Shaping a minibinder against a NifU family protein

A lone tyrosine, just after a proline, stood out on the helical surface of our target, a NifU family protein from Bacteroidota. The sequence used, possibly a single domain, was: MQDILNKAQHALNQIRPYLISDGGDVKIIELNAEMVLKIELTGACKTCSMRHMTMKSGIEETLRREVPEIKAIITEQPITL

The binder began as a 64-residue design with two helices and no reliably predicted position on the target: SYPFPDDTSLEEMRRDLRAGESLLRFMREQARKNGFPQKIVDIFEDYYEKLKREYEERARRAAQ

Predicted structure:
Amino acid sequence: MQDILNKAQHALNQIRPYLISDGGDVKIIELNAEMVLKIELTGACKTCSMRHMTMKSGIEETLRREVPEIKAIITEQPITL
Amino acid sequence: SYPFPDDTSLEEMRRDLRAGESLLRFMREQARKNGFPQKIVDIFEDYYEKLKREYEERARRAAQ
Repeated sequence: MQDILNKAQHALNQIRPYLISDGGDVKIIELNAEMVLKIELTGACKTCSMRHMTMKSGIEETLRREVPEIKAIITEQPITL
Repeated sequence: SYPFPDDTSLEEMRRDLRAGESLLRFMREQARKNGFPQKIVDIFEDYYEKLKREYEERARRAAQ
């Protein structure tokens, strides 16, 4: 379990500098017993780059390739309305 | 993730694609300047191209 979390964090860390420079970030919320990884895109108001499908899909595919043990990924975005 | 939700308007898709294009320009610059991994840029570009094709298909259907 911790080895899988370490791999997931490493994969996300490759992308985090861009998110942080754009005013956002990404966090692991949890990895459950069924190997579903829940992550959250934060930094609500850099808006288009954090909400668009290219960003979401690219992050998820990076995780799938780097951490094949994960069965599913749930990506949360905070409501900013 | 892929494709756009069925109820996404054409205008919404165009805005999303413009944002994705801007992200890719930024990522390519960082790969050139700072050694950001090209393999990650390629992953994001592949998804951008998939979304662009989906938009083009929906735009064609709407023009019928």

All structures and binding effects here came from computation, and none was measured. Each trial edited the template, meaning the best binder up to that point.

Trial 1 changed methionine 27 to glutamate, phenylalanine 36 to lysine and tyrosine 47 to phenylalanine, and was predicted to be deleterious. The edits spanned both helices and the connecting loop. Neither design docked convincingly, so contacts offered no explanation.

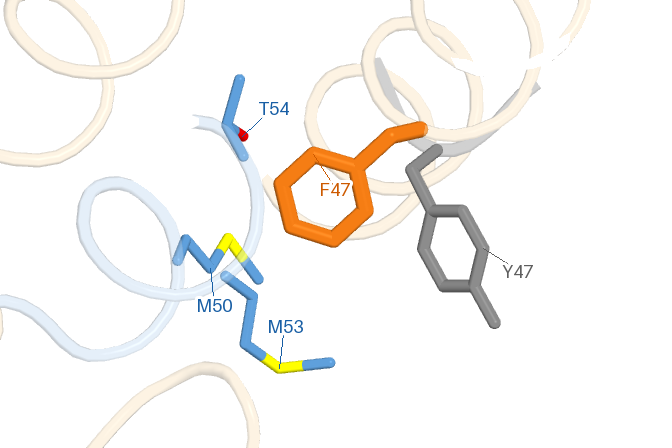
Tyrosine 47 to phenylalanine (old side chain gray, new orange) near target Met50, Met53 and Thr54 (blue), with the old binder laid onto the new pose. Only one of the repeated predictions is pictured each time, with dashes for its possible hydrogen bonds; the text counts only contacts that most of the models share.

Trial 2 took serine 1 to tyrosine, glutamine 30 to histidine and isoleucine 40 to phenylalanine, giving a poorer predicted binder. With new rings at the amino terminus and on each helix, its placement remained uncertain.

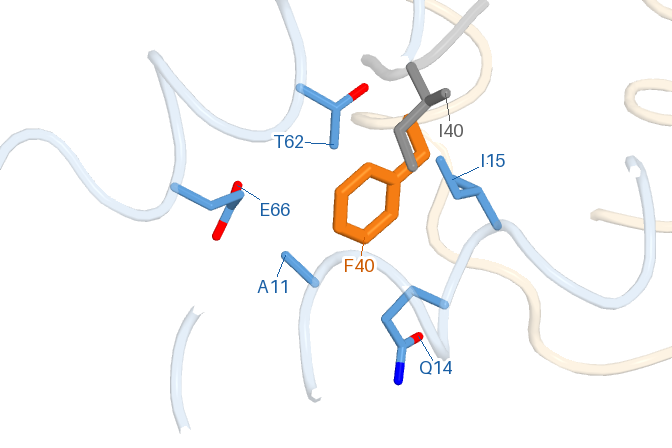
Isoleucine 40 to phenylalanine, near target Gln14, Ile15 and Thr62.

Trial 3, aspartate 16 to phenylalanine on the first helix, was predicted to bind far better. The binder now docked clearly, its new ring against target Met50, Met53, Thr54 and Ser57. This methionine-rich patch probably suited a nonpolar ring better than a carboxylate, which is costly to strip of water. This design became the template.

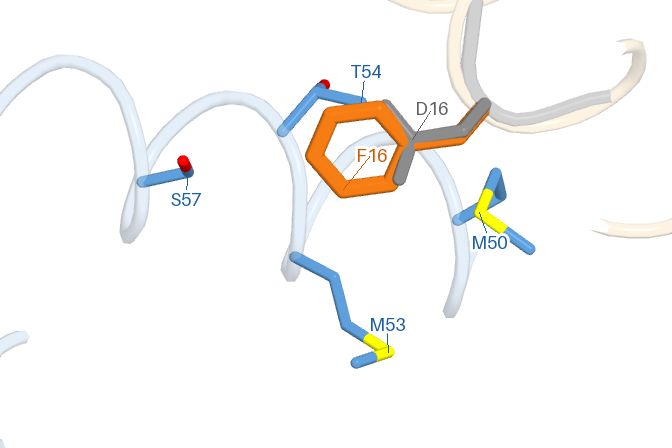
Aspartate 16 to phenylalanine near target Met50, Met53, Thr54 and Ser57, with the old binder superimposed.

Trial 4 combined phenylalanine 16 to methionine, lysine 39 to asparagine and tyrosine 48 to threonine, and the predicted effect was strongly negative. Docking became uncertain again. Besides the ring at 16, the binder gave up two second-helix contacts: Lys39's salt bridge to target Glu66 and Tyr48's hydrogen bond to the backbone of target Thr54.

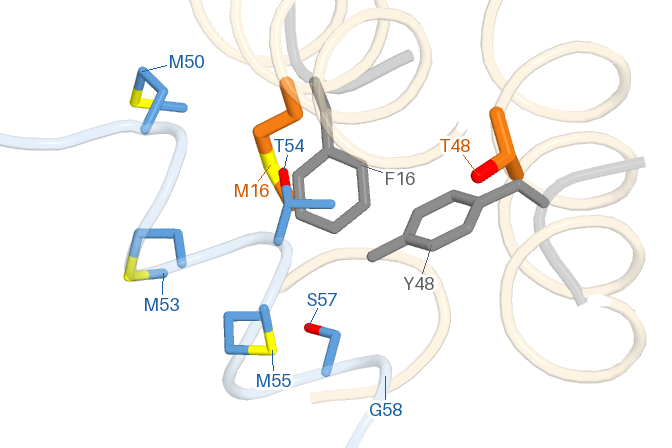
Phenylalanine 16 to methionine and tyrosine 48 to threonine, near target Met50, Thr54 and Met55.

Trial 5 changed serine 1 to glutamine, glutamine 30 to isoleucine and proline 37 to serine, and was predicted to be beneficial. On the first helix, Ile30 kept glutamine's contact with target Tyr18 and added Ser21, plausibly offering the ring a better nonpolar partner. Residue 1 made no lasting contact, and loop residue 37 only grazed the target. Binder Leu23 shifted from target Tyr18 to Thr54, while binder Phe26 gained target Ser21 and Asp22. All three edits were kept, their separate contributions unknown.

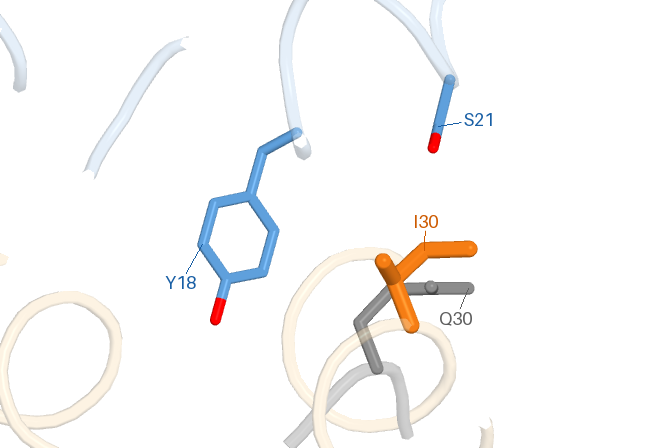
Glutamine 30 to isoleucine, beside target Tyr18 and Ser21.

Trial 6, glycine 20 to arginine with alanine 31 to valine, was expected to give a much weaker binder. In the template's first helix, Gly20 had skimmed target Thr54 and Ala31 had rested on target Tyr18. The variant had no dependable placement, perhaps because the added bulk did not fit.

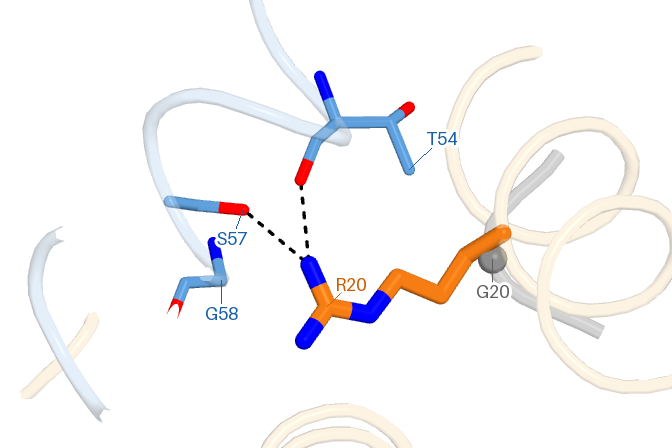
Glycine 20 to arginine, near target Thr54, Ser57 and Gly58.

Trial 7 took lysine 39 to histidine and lysine 50 to phenylalanine, and was predicted to bind far worse. On the second helix, it removed a possible repulsion between Lys50 and target Arg65, but also Lys39's contacts with target Gln14 and Glu66. Docking became unreliable. Histidine, shorter and mostly uncharged, probably could not replace the salt bridge.

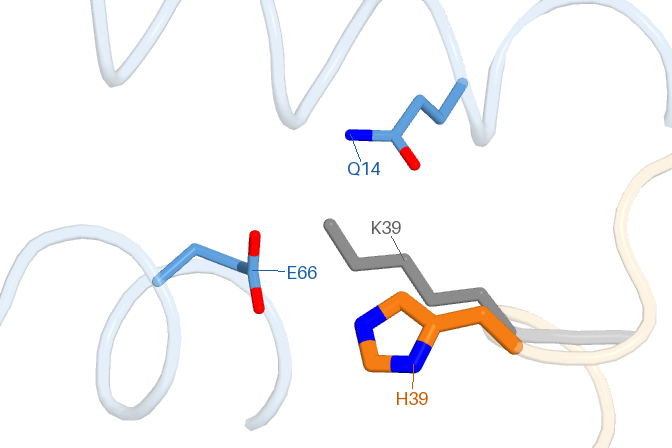
Lysine 39 to histidine near target Gln14 and Glu66, overlaid on the template's pose.

In trial 8, isoleucine 43 to arginine and phenylalanine 44 to glutamate were together predicted to be highly deleterious. On the second helix, Ile43 had lain against target Thr62 and Arg65, and Phe44 against target Met55, Gly58 and Ile59. No clear binding mode survived, likely because charges had entered a largely nonpolar contact.

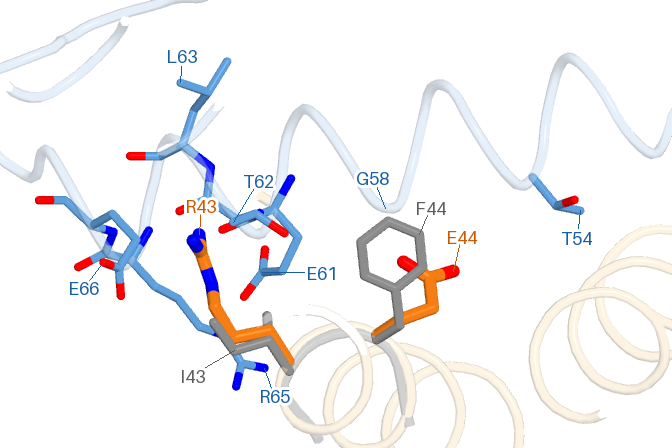
Isoleucine 43 to arginine and phenylalanine 44 to glutamate near target Gly58, Thr62 and Arg65, overlaid on the template's pose.

Trial 9, leucine 51 to histidine, produced a poorer predicted binder. Neither side chain consistently reached the target from the second helix, yet binder Phe16 lost target Met50 and Met53. The effect may have passed through the binder's own packing.

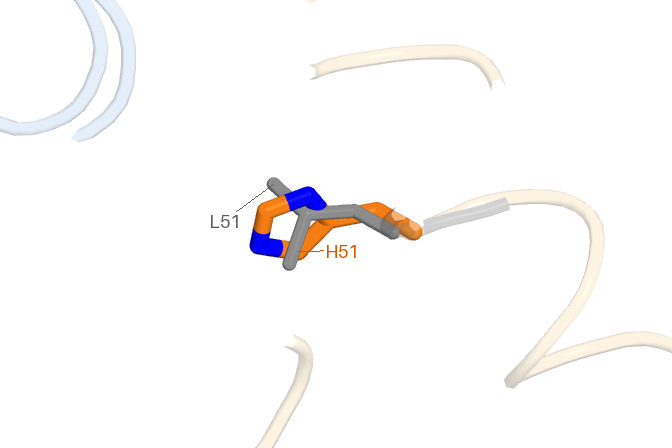
Leucine 51 to histidine, with no target residue close enough to draw.

Trial 10, lysine 50 to arginine, was predicted to be neutral. The arginine formed a salt bridge with target Glu61 but remained near the positive target Arg65, so repulsion may have offset the gain. The template stayed.

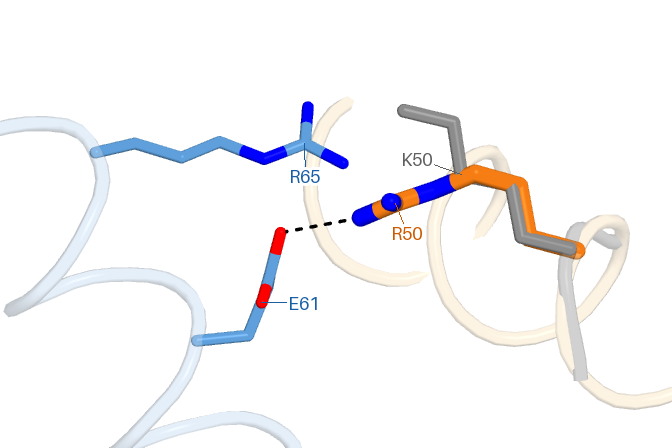
Lysine 50 to arginine, near target Glu61 and Arg65.

Trial 11 changed arginine 15 to isoleucine, glycine 20 to histidine and phenylalanine 26 to asparagine, all on the first helix, and the predicted effect was negative. Residue 15 still met target Met50, and His20 reached target Thr54. But where Phe26 had covered target Ser21, Asp22 and Arg51, asparagine merely brushed the latter two, a plausible source of the loss.

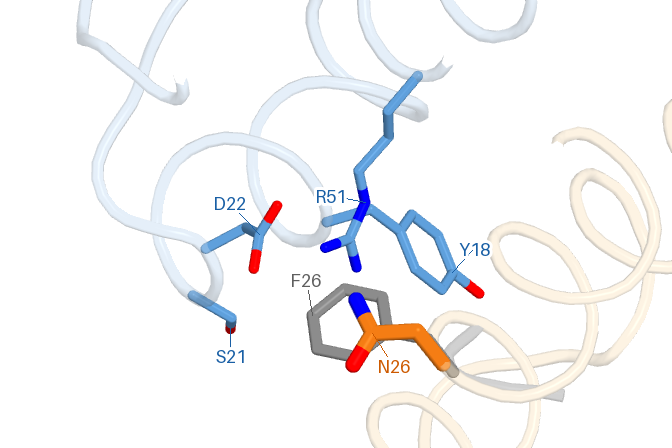
Phenylalanine 26 to asparagine, near target Ser21, Asp22 and Arg51.

Trial 12 combined isoleucine 30 to proline, alanine 31 to serine and tyrosine 47 to leucine, giving a much poorer predicted binder. Positions 30 and 31 both let go of target Tyr18, and proline may have distorted the helix. Leu47 still touched target Ser57, but lacked tyrosine's hydrogen bond to it and its contacts with target Gly58 and Glu61.

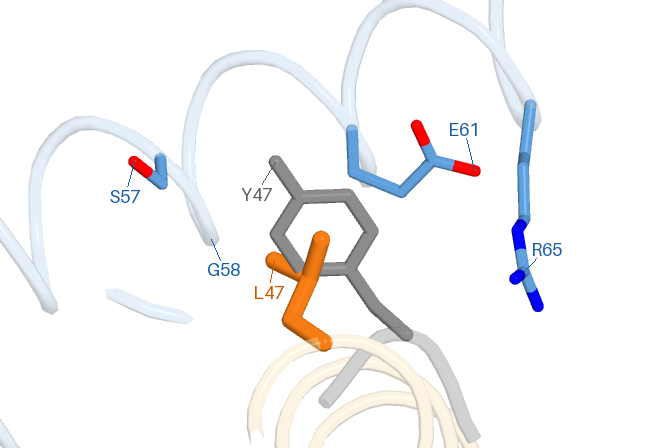
Tyrosine 47 to leucine, near target Ser57, Gly58 and Glu61.

Trial 13, phenylalanine 16 to methionine alone, was predicted to bind worse. Methionine held target Met50 but lost Met53 and Thr54, suggesting that a broad ring covered this patch better than a flexible nonpolar chain.

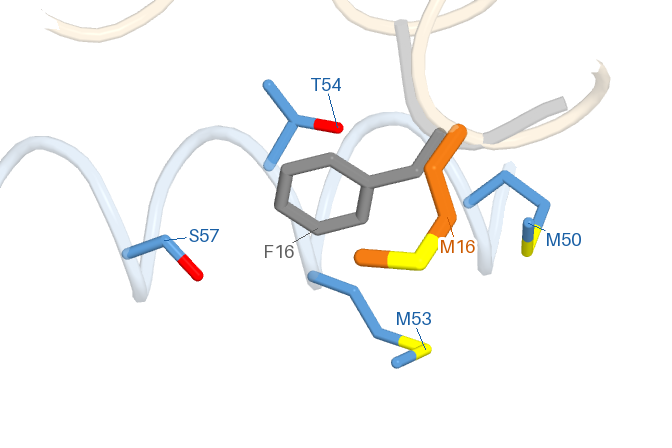
Phenylalanine 16 to methionine, near target Met50, Met53 and Thr54.

Trial 14 paired isoleucine 30 to alanine with aspartate 46 to isoleucine, and the predicted effect was sharply negative. It trimmed the side chain covering target Tyr18 and Ser21 and removed the second helix's salt bridge to target Arg65. Either loss could have caused the uncertain docking that followed.

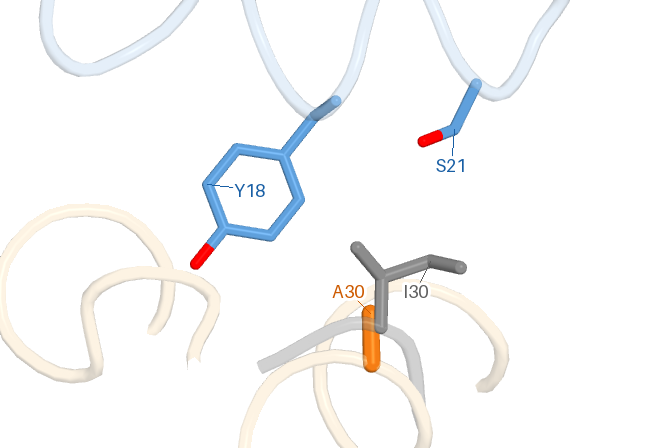
Isoleucine 30 to alanine near target Tyr18 and Ser21, overlaid on the template's pose.

Trial 15 took glycine 20 to aspartate, lysine 39 to proline and tyrosine 47 to arginine, leaving predicted binding about unchanged. Arg47 reproduced tyrosine's packing and its hydrogen bond to target Ser57. Asp20 settled against target Thr54, perhaps compensating for the lost bridge to target Glu66. These edits were not kept.

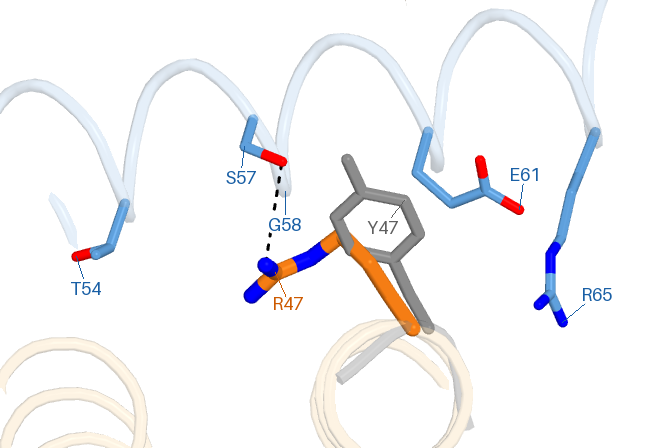
Tyrosine 47 to arginine, near target Ser57, Gly58 and Glu61.

Trial 16, phenylalanine 36 to methionine in the loop, was predicted to be strongly deleterious. Both side chains touched target Pro17 and Tyr18, so the contacts did not explain it. Possibly those two rings favored an aromatic partner.

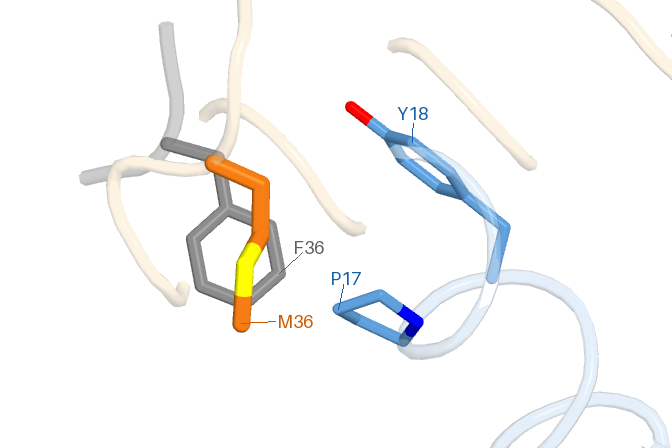
Phenylalanine 36 to methionine, beside target Pro17 and Tyr18.

Trial 17, glutamate 12 to alanine with glycine 20 to serine, was expected to give a stronger binder. Ser20 nestled against target Thr54, which glycine had only skimmed, while position 12 had no lasting contact before or after. Closer packing or a steadier first helix may have helped. Both edits entered the template.

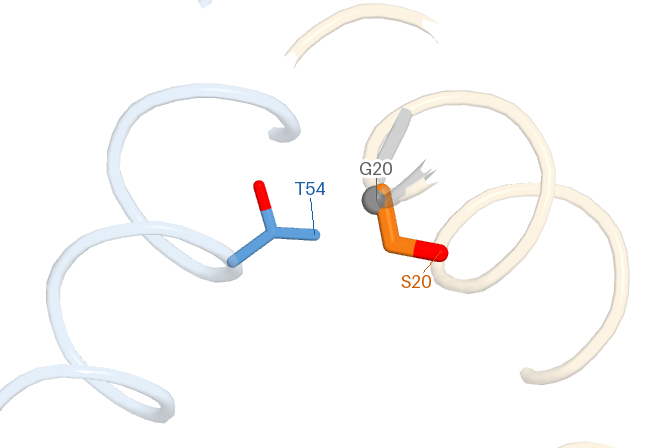
Glycine 20 to serine, beside target Thr54.

Trial 18 changed serine 20 to asparagine, leucine 23 to tyrosine and valine 41 to methionine, and was predicted to bind far worse. All three positions kept their partners, and Tyr23 added a hydrogen bond to target Asp22. However, binder Phe16 lost target Met50 and Ser57, and binder Asp46 approached the like-charged target Glu61. The larger side chains may have shifted the interface.

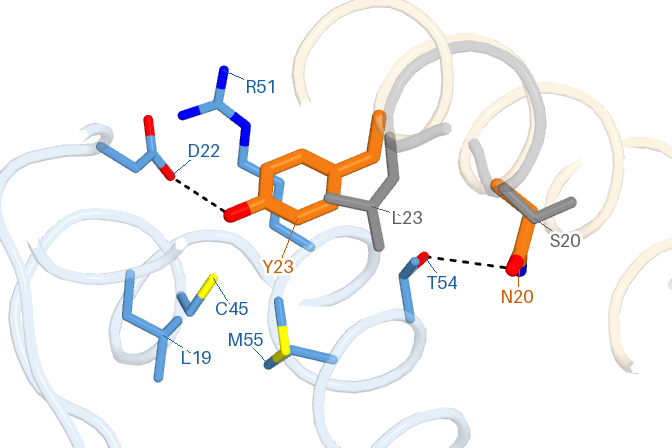
Leucine 23 to tyrosine and serine 20 to asparagine, near target Asp22, Arg51, Thr54 and Met55.

The best design overall came from trial 17 and retained the edits of trials 3 and 5. It had a confidently modelled interface and was predicted to bind far better than the start: QYPFPDDTSLEAMRRFLRASESLLRFMREIARKNGFSQKIVDIFEDYYEKLKREYEERARRAAQ

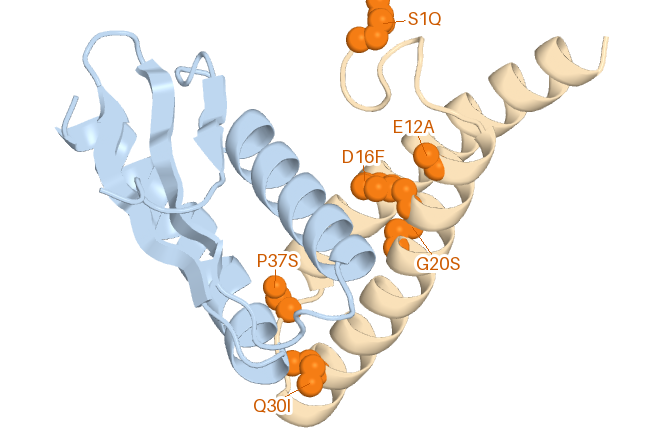
The final complex, with the target pale blue, the binder pale orange and side chains changed from the start as orange spheres.

The predictions most clearly favored two phenylalanines on the binder: one at 16, on the patch around target Met50 and Thr54, and one at 36, against target Pro17 and Tyr18. Combined edits suggested, less firmly, nonpolar Ile30 and Ala31 against target Tyr18, Phe26 over target Ser21 and Asp22, Ile43 and Phe44 along the target helix bearing Gly58, and a small residue such as serine at 20.

Among polar contacts, the favored design paired binder Lys39 and Asp46 with target Glu66 and Arg65, though one neutral variant did without the first bridge. Binder Tyr48 bonded to the target backbone, and position 47 appeared to suit a long side chain able to hydrogen-bond to target Ser57. The predictions argued against methionine at binder positions 16 or 36, histidine at 51 and, more tentatively, charges at 43 and 44 or extra bulk around 20 and 23.